Substitutions in a minibinder against a VapC family toxin

The starting design is a small helical binder that lies against its target, a type II toxin-antitoxin system VapC family toxin from a Candidatus Competibacteraceae bacterium. All structures and effects described here come from computation, not experiment.

Target sequence: MTVLDSSAVLAWLLEEPGHKRVDAVLEKSLISTVNWSEVLQKVHPYQPDLAAFTARFSAIGLHIIPFSIDQAEQAATLYPQTKAAGLSLGDRACLALALTSQSMVLTADRAWRRIDVGVSIGLIQ

Starting binder sequence: MTEEEEREEGRLLILFRLREVARRVGLGPGAEEEALRELFDPEEDERIEEYLRRREERERRRR

Predicted starting complex, target first:
Amino acid sequence: MTVLDSSAVLAWLLEEPGHKRVDAVLEKSLISTVNWSEVLQKVHPYQPDLAAFTARFSAIGLHIIPFSIDQAEQAATLYPQTKAAGLSLGDRACLALALTSQSMVLTADRAWRRIDVGVSIGLIQ
Amino acid sequence: MTEEEEREEGRLLILFRLREVARRVGLGPGAEEEALRELFDPEEDERIEEYLRRREERERRRR
Repeated sequence: MTVLDSSAVLAWLLEEPGHKRVDAVLEKSLISTVNWSEVLQKVHPYQPDLAAFTARFSAIGLHIIPFSIDQAEQAATLYPQTKAAGLSLGDRACLALALTSQSMVLTADRAWRRIDVGVSIGLIQ
Repeated sequence: MTEEEEREEGRLLILFRLREVARRVGLGPGAEEEALRELFDPEEDERIEEYLRRREERERRRR
């Protein structure tokens, strides 16, 4: 299974370099609701019906996973290991989902190359 | 191109790409789920086709 962060989904939406790697797995991927919120924030000026937008992604097979108490605890344990690379709470929520689902992460953010937290991390380009 | 036109093209690109993914996994216009029926709304077919034609022309001119 693959977990997507917001940068990967946005790259797919905008056809940015590496988008084909996201396209290949989109329908069988996971995303945290924290990261989905970041996507929705970015697209909202252009997609006024966010419920319909979300429903379309869910319908094709993207698994949008609620951020749980267990994931919040996991994300907190990741803070010391991710702080220096500048990763946000949303980034740690993505990693927490990957750990709890035993999945790899796809991201467009090259800062993730510097972290080692027991998650397989792929860059889309 | 205007901001409104850019927003519409972005919307149509997303619909086109979601349709391609849906078809790849065996989902299509006959699906019972409302979100899939909306994804394959026939009124969008012509808009998507025109968008694709315009995009192809722009790519040719840049080469």

The binder's first helix makes most of the contacts, running from target Tyr46 past Trp12 and Phe57 to Asp23 and Glu27. Its second helix rests on target Ala55, Arg56 and Ala59, and its third reaches target Glu15. Each mutant is made from, and compared with, the best design so far, called the incumbent. Substitutions are always in the binder.

What follows from changing alanine 22 to methionine, arginine 24 to proline and leucine 36 to isoleucine?

Prediction: The combination is very damaging, and no reliable pose emerges. Binder Arg24 forms salt bridges with target Asp23 and Glu27, whereas proline has no charge and tends to disrupt helices. That is a plausible cause, but binder Ala22, grazing target Ile60, and Leu36, against target Ala59, change too.

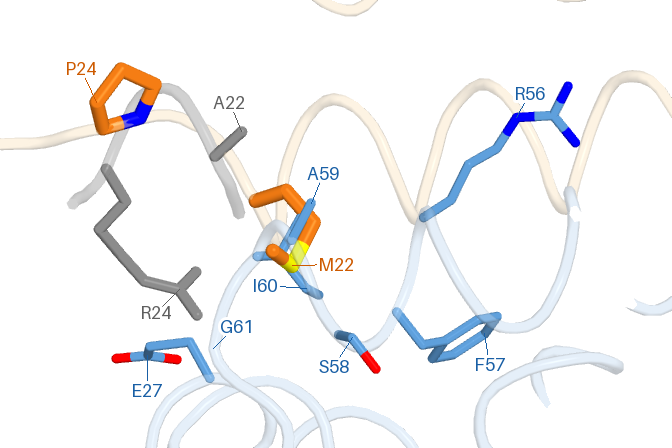
Alanine 22 to methionine and arginine 24 to proline, overlaid on the incumbent's pose near target Glu27 and Ile60, with old side chains gray, new ones orange and target residues blue. Only one of the repeated predictions is pictured each time, with dashes for its possible hydrogen bonds; some don't hold up in repeat predictions, and the text doesn't count them.

How does alanine 35 to methionine fare in the second helix?

Prediction: It is expected to hurt. Methionine touches target Ala55 just as alanine does, but despite gains elsewhere, binder Ile14 loses target Phe53 and binder Leu18 loses target Arg56. The longer side chain may disturb the neighboring helix's fit.

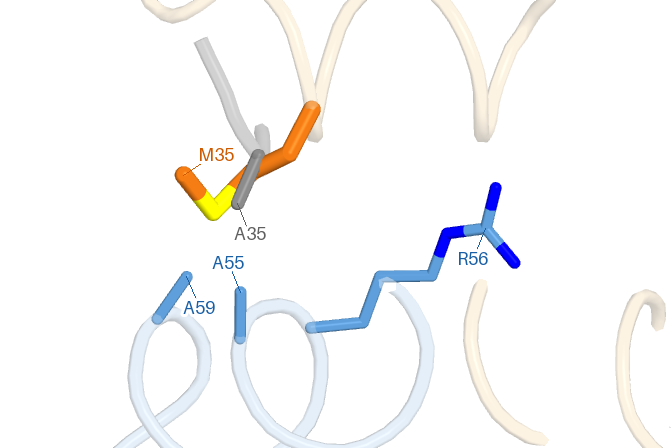
Alanine 35 to methionine beside target Ala55, Arg56 and Ala59.

What does leucine 18 to tyrosine do?

Prediction: The calculation strongly disfavors it and cannot place the binder with confidence. Binder Leu18 nestles among target Trp12, Arg56, Phe57 and Ile60. This largely nonpolar site probably accommodates a rigid, hydroxyl-tipped ring poorly.

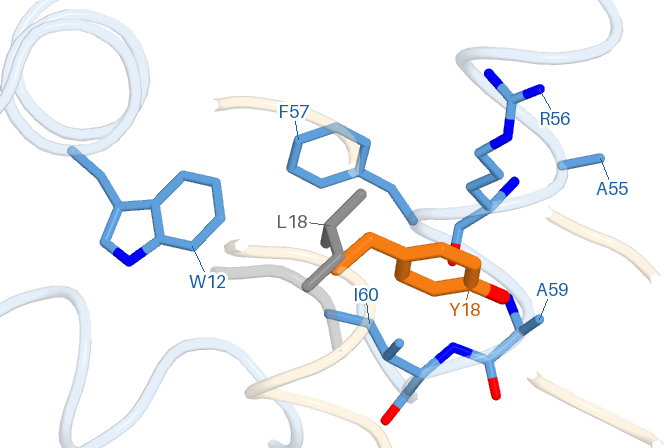
Leucine 18 to tyrosine, overlaid on the incumbent's pose among target Trp12, Arg56, Phe57 and Ile60.

And valine 25 to phenylalanine, further along the first helix?

Prediction: By the model, this mutant is far less likely to bind, and its placement is uncertain. Binder Val25 lies against target Glu27, where there may be too little room for an aromatic ring.

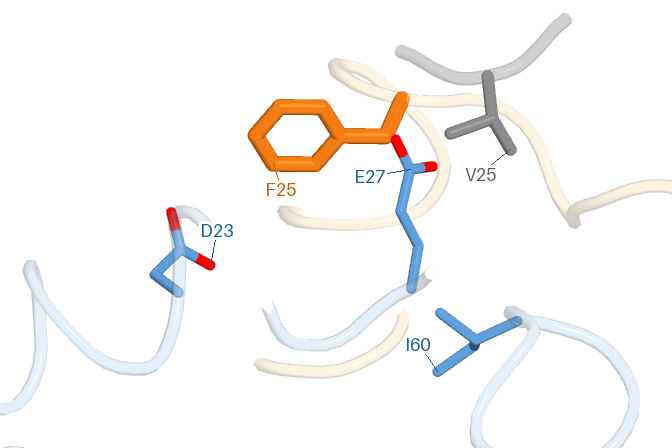
Valine 25 to phenylalanine near target Asp23, Glu27 and Ile60.

What is the joint effect of leucine 27 to histidine, glutamate 33 to tyrosine and arginine 55 to methionine?

Prediction: The set is very harmful, leaving no dependable pose. Binder loop residues Leu27 and Glu33 only brush the target around Ala59, while binder Arg55 has a salt bridge to target Glu15 that methionine cannot make. The substitutions' separate effects are unknown.

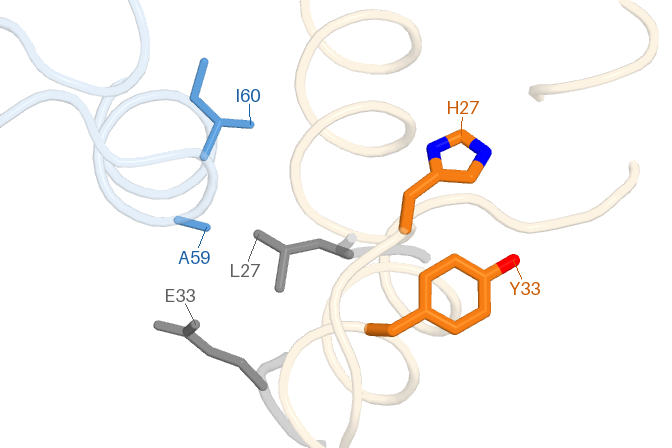
Leucine 27 to histidine and glutamate 33 to tyrosine, overlaid on the incumbent's pose by target Ala59 and Ile60.

How does the design respond to leucine 18 to proline?

Prediction: This is expected to hurt badly, and the model settles on no convincing complex. Proline probably cannot reach across target Trp12, Phe57 and Ile60 as leucine does, and it lacks the backbone hydrogen that helps hold a helix together.

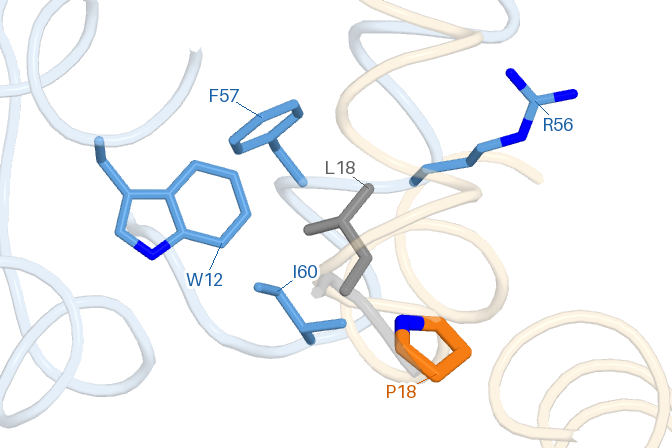
Leucine 18 to proline, overlaid on the incumbent's pose near target Trp12, Phe57 and Ile60.

What about arginine 17 to tyrosine, valine 21 to arginine and arginine 55 to serine?

Prediction: Together they are strongly disfavored, with no trustworthy pose. Binder Arg17 hydrogen-bonds to target His19 and the backbone of Trp12, binder Val21 touches target Ile60, and binder Arg55 pairs with target Glu15. Losing those polar links or putting a charge beside Ile60 could each contribute.

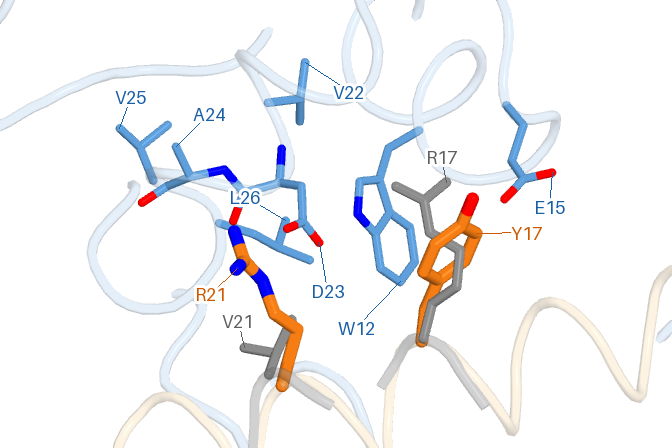
Arginine 17 to tyrosine and valine 21 to arginine, overlaid on the incumbent's pose near target Trp12, Glu15 and Asp23.

What happens with leucine 36 to aspartate?

Prediction: It is severely damaging, and the binder's position becomes unclear. Binder Leu36 covers the methyl group of target Ala59. A short, charged aspartate presumably gives up that nonpolar contact and is costly to shield from water.

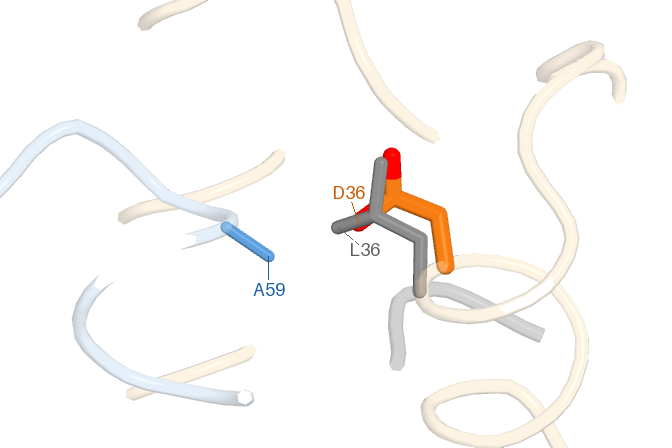
Leucine 36 to aspartate, overlaid on the incumbent's pose beside target Ala59.

How do leucine 13 to methionine, arginine 24 to asparagine and arginine 55 to glutamate act together?

Prediction: The mutant is much less likely to bind, by the model, which finds no secure placement. Binder Leu13 and Arg55 both contact target Glu15, and binder Arg24 pairs with target Asp23 and Glu27. Removing positive charge and adding negative charge near these acids is a likely cause, though no substitution is isolated.

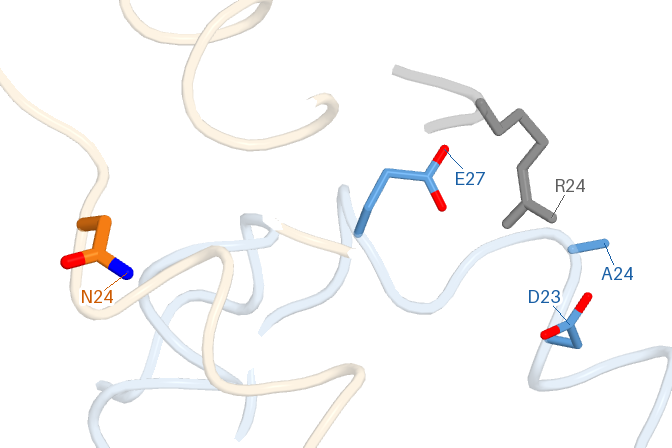
Arginine 24 to asparagine, overlaid on the incumbent's pose near target Asp23 and Glu27.

What comes of valine 21 to glutamine?

Prediction: The substitution is harmful. Glutamine keeps valine's contact with target Ile60 and adds target Trp12 and Leu26. These neighbors are hydrophobic, so a long side chain with a polar amide may suit them poorly despite touching more.

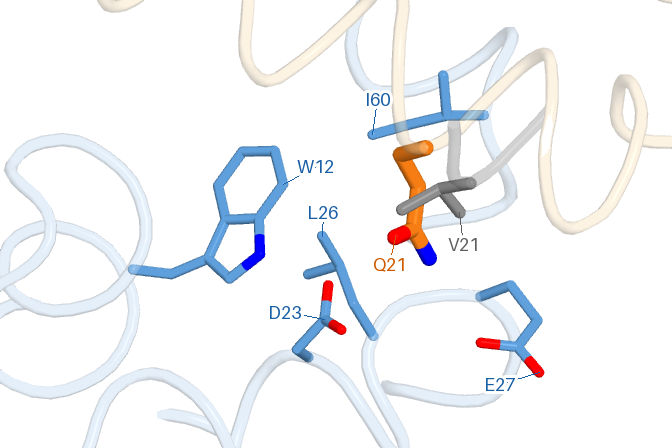
Valine 21 to glutamine among target Trp12, Leu26 and Ile60.

What results from arginine 17 to lysine, leucine 18 to glutamine and alanine 22 to asparagine?

Prediction: The calculation heavily disfavors the trio and yields no firm pose. Lysine keeps the charge but may not reproduce arginine's hydrogen bonds to target Trp12 and His19. The other substitutions bring polar amides toward target Phe57 and Ile60, so the blame cannot be assigned.

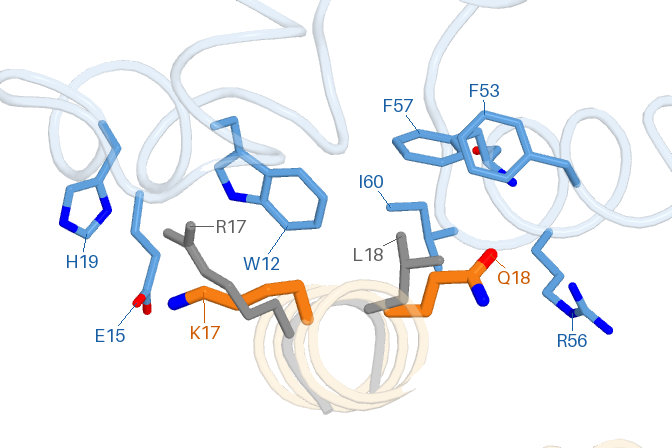
Arginine 17 to lysine and leucine 18 to glutamine, overlaid on the incumbent's pose near target Trp12, His19 and Phe57.

Where does leucine 18 to glutamate lead?

Prediction: It is expected to hurt. The pose shifts as glutamate forms a salt bridge with target Arg56, hydrogen-bonds to Gln47 and touches Phe53. Leucine's contacts with target Trp12, Phe57 and Ile60 disappear, and the new polar links apparently do not repay that loss.

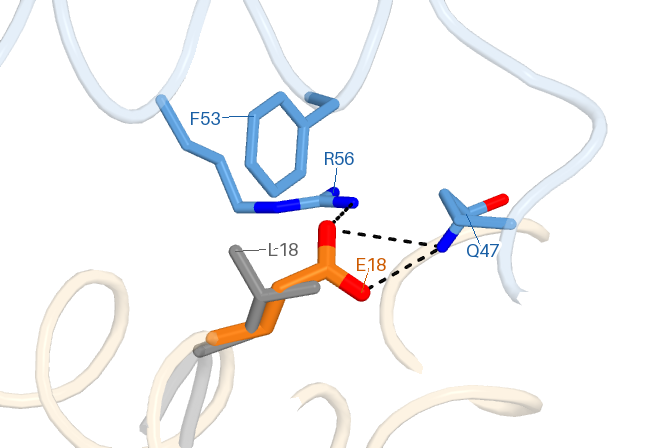
Leucine 18 to glutamate near target Gln47, Phe53 and Arg56, with the old binder overlaid on the new pose.

What do valine 21 to alanine, leucine 27 to arginine and alanine 35 to leucine do as a group?

Prediction: They are tolerated, about matching the incumbent, which stays in place. Binder Ala21 keeps target Ile60 and gains Trp12. Binder Arg27 and Leu35 make no lasting target contact, and binder Arg24 loses its hydrogen bond to the backbone of target Asp23. Gains and losses may cancel.

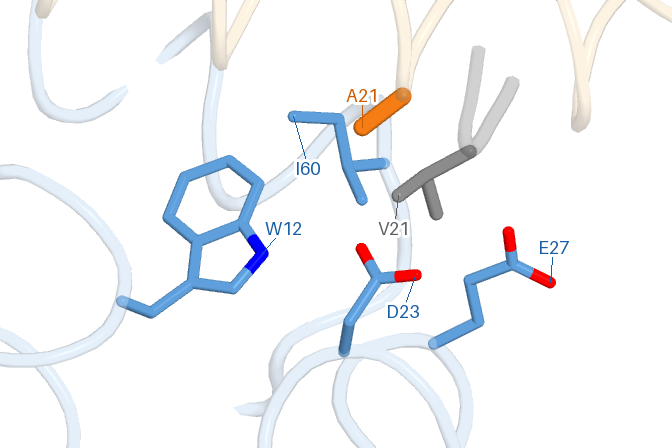
Valine 21 to alanine near target Trp12 and Ile60.

What is the effect of phenylalanine 16 to tryptophan, in the first helix?

Prediction: It is helpful, and this mutant becomes the incumbent. Neither side chain touches the target consistently, so the contacts do not explain the gain. An effect on the binder's own fold is possible.

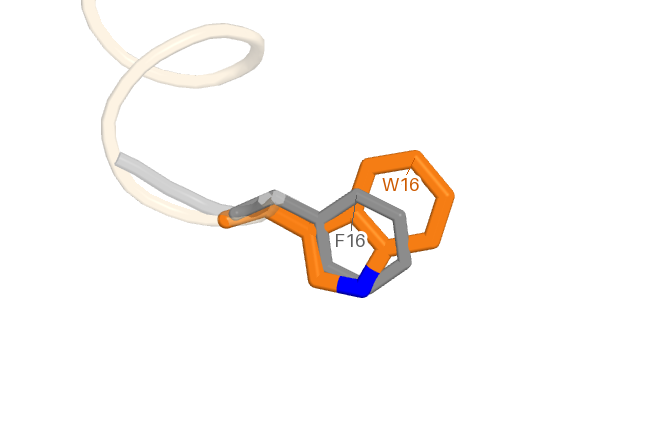
Phenylalanine 16 to tryptophan, with no target residue close enough to draw.

With Trp16 in the binder, how does valine 21 to alanine fare alone?

Prediction: The calculation favors it, and it is carried forward. Alanine touches target Trp12 as well as Ile60. Binder Arg11 and Ile14 gain target Tyr46, and binder Leu13 gains target Leu14, while binder Leu18 loses target Ile60 and binder Ala35 loses target Ala55. Glutamine also reaches Trp12 yet fares worse, which suggests that being small and nonpolar is what lets the helix settle well.

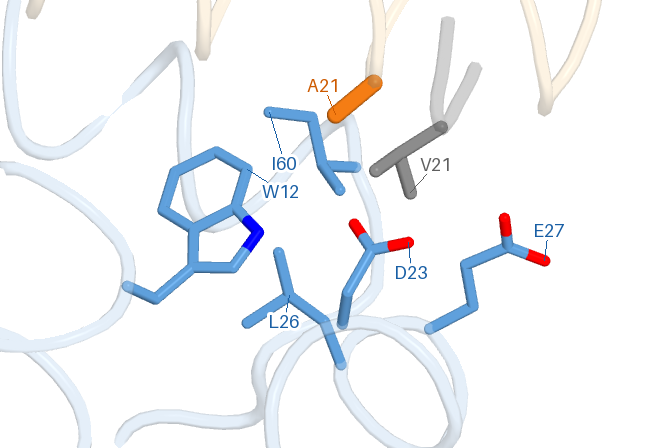
Valine 21 to alanine among target Trp12, Leu26 and Ile60.

What follows from adding arginine 7 to histidine, glycine 10 to isoleucine and glutamate 50 to alanine?

Prediction: The set is advantageous, and all its substitutions are kept. In the incumbent, binder Arg7 rests on target Pro45 and Tyr46; histidine keeps Tyr46 and hydrogen-bonds to the Pro45 backbone. Binder Ile10 lies against Tyr46, which glycine hardly reaches. Binder position 50 has no persistent target contact either way, and binder Leu18 loses target Trp12. Better coverage of Tyr46 is a reasonable explanation, but no single substitution can be credited.

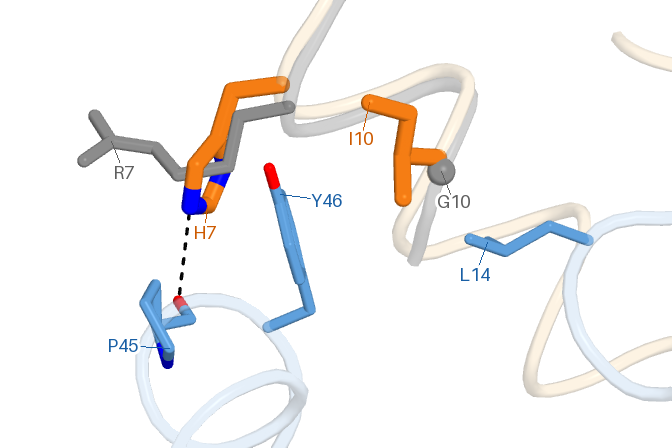
Arginine 7 to histidine and glycine 10 to isoleucine near target Leu14, Pro45 and Tyr46.

This last mutant is the best overall. With His7, Ile10, Trp16, Ala21 and Ala50, it has a confidently modelled interface and is predicted to be far more likely to bind than the starting design.

Final binder sequence: MTEEEEHEEIRLLILWRLREAARRVGLGPGAEEEALRELFDPEEDERIEAYLRRREERERRRR

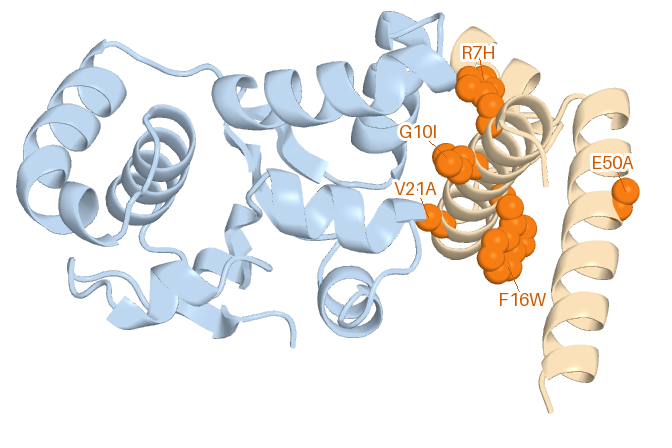
The final complex, with the target pale blue, the binder pale orange and side chains that differ from the start as orange spheres.

For this target, the predictions favor a helix with closely fitted nonpolar side chains: leucine at binder position 18 against target Phe53, Arg56 and Phe57, alanine at 21 by target Trp12 and Ile60, and a compact valine at 25. On the second helix they favor Leu36 over target Ala59, and alanine rather than methionine at 35. Tryptophan is preferred at 16 for reasons the contacts do not reveal.

Evidence from combined substitutions also supports binder His7 and Ile10 around target Tyr46, and keeping binder Arg17, Arg24 and Arg55 facing target Glu15, Asp23 and Glu27. The predictions argue against proline in the first helix, aromatic bulk at 18 or 25, and polar or charged side chains at 18, 21 or 36, even when they offer new contacts.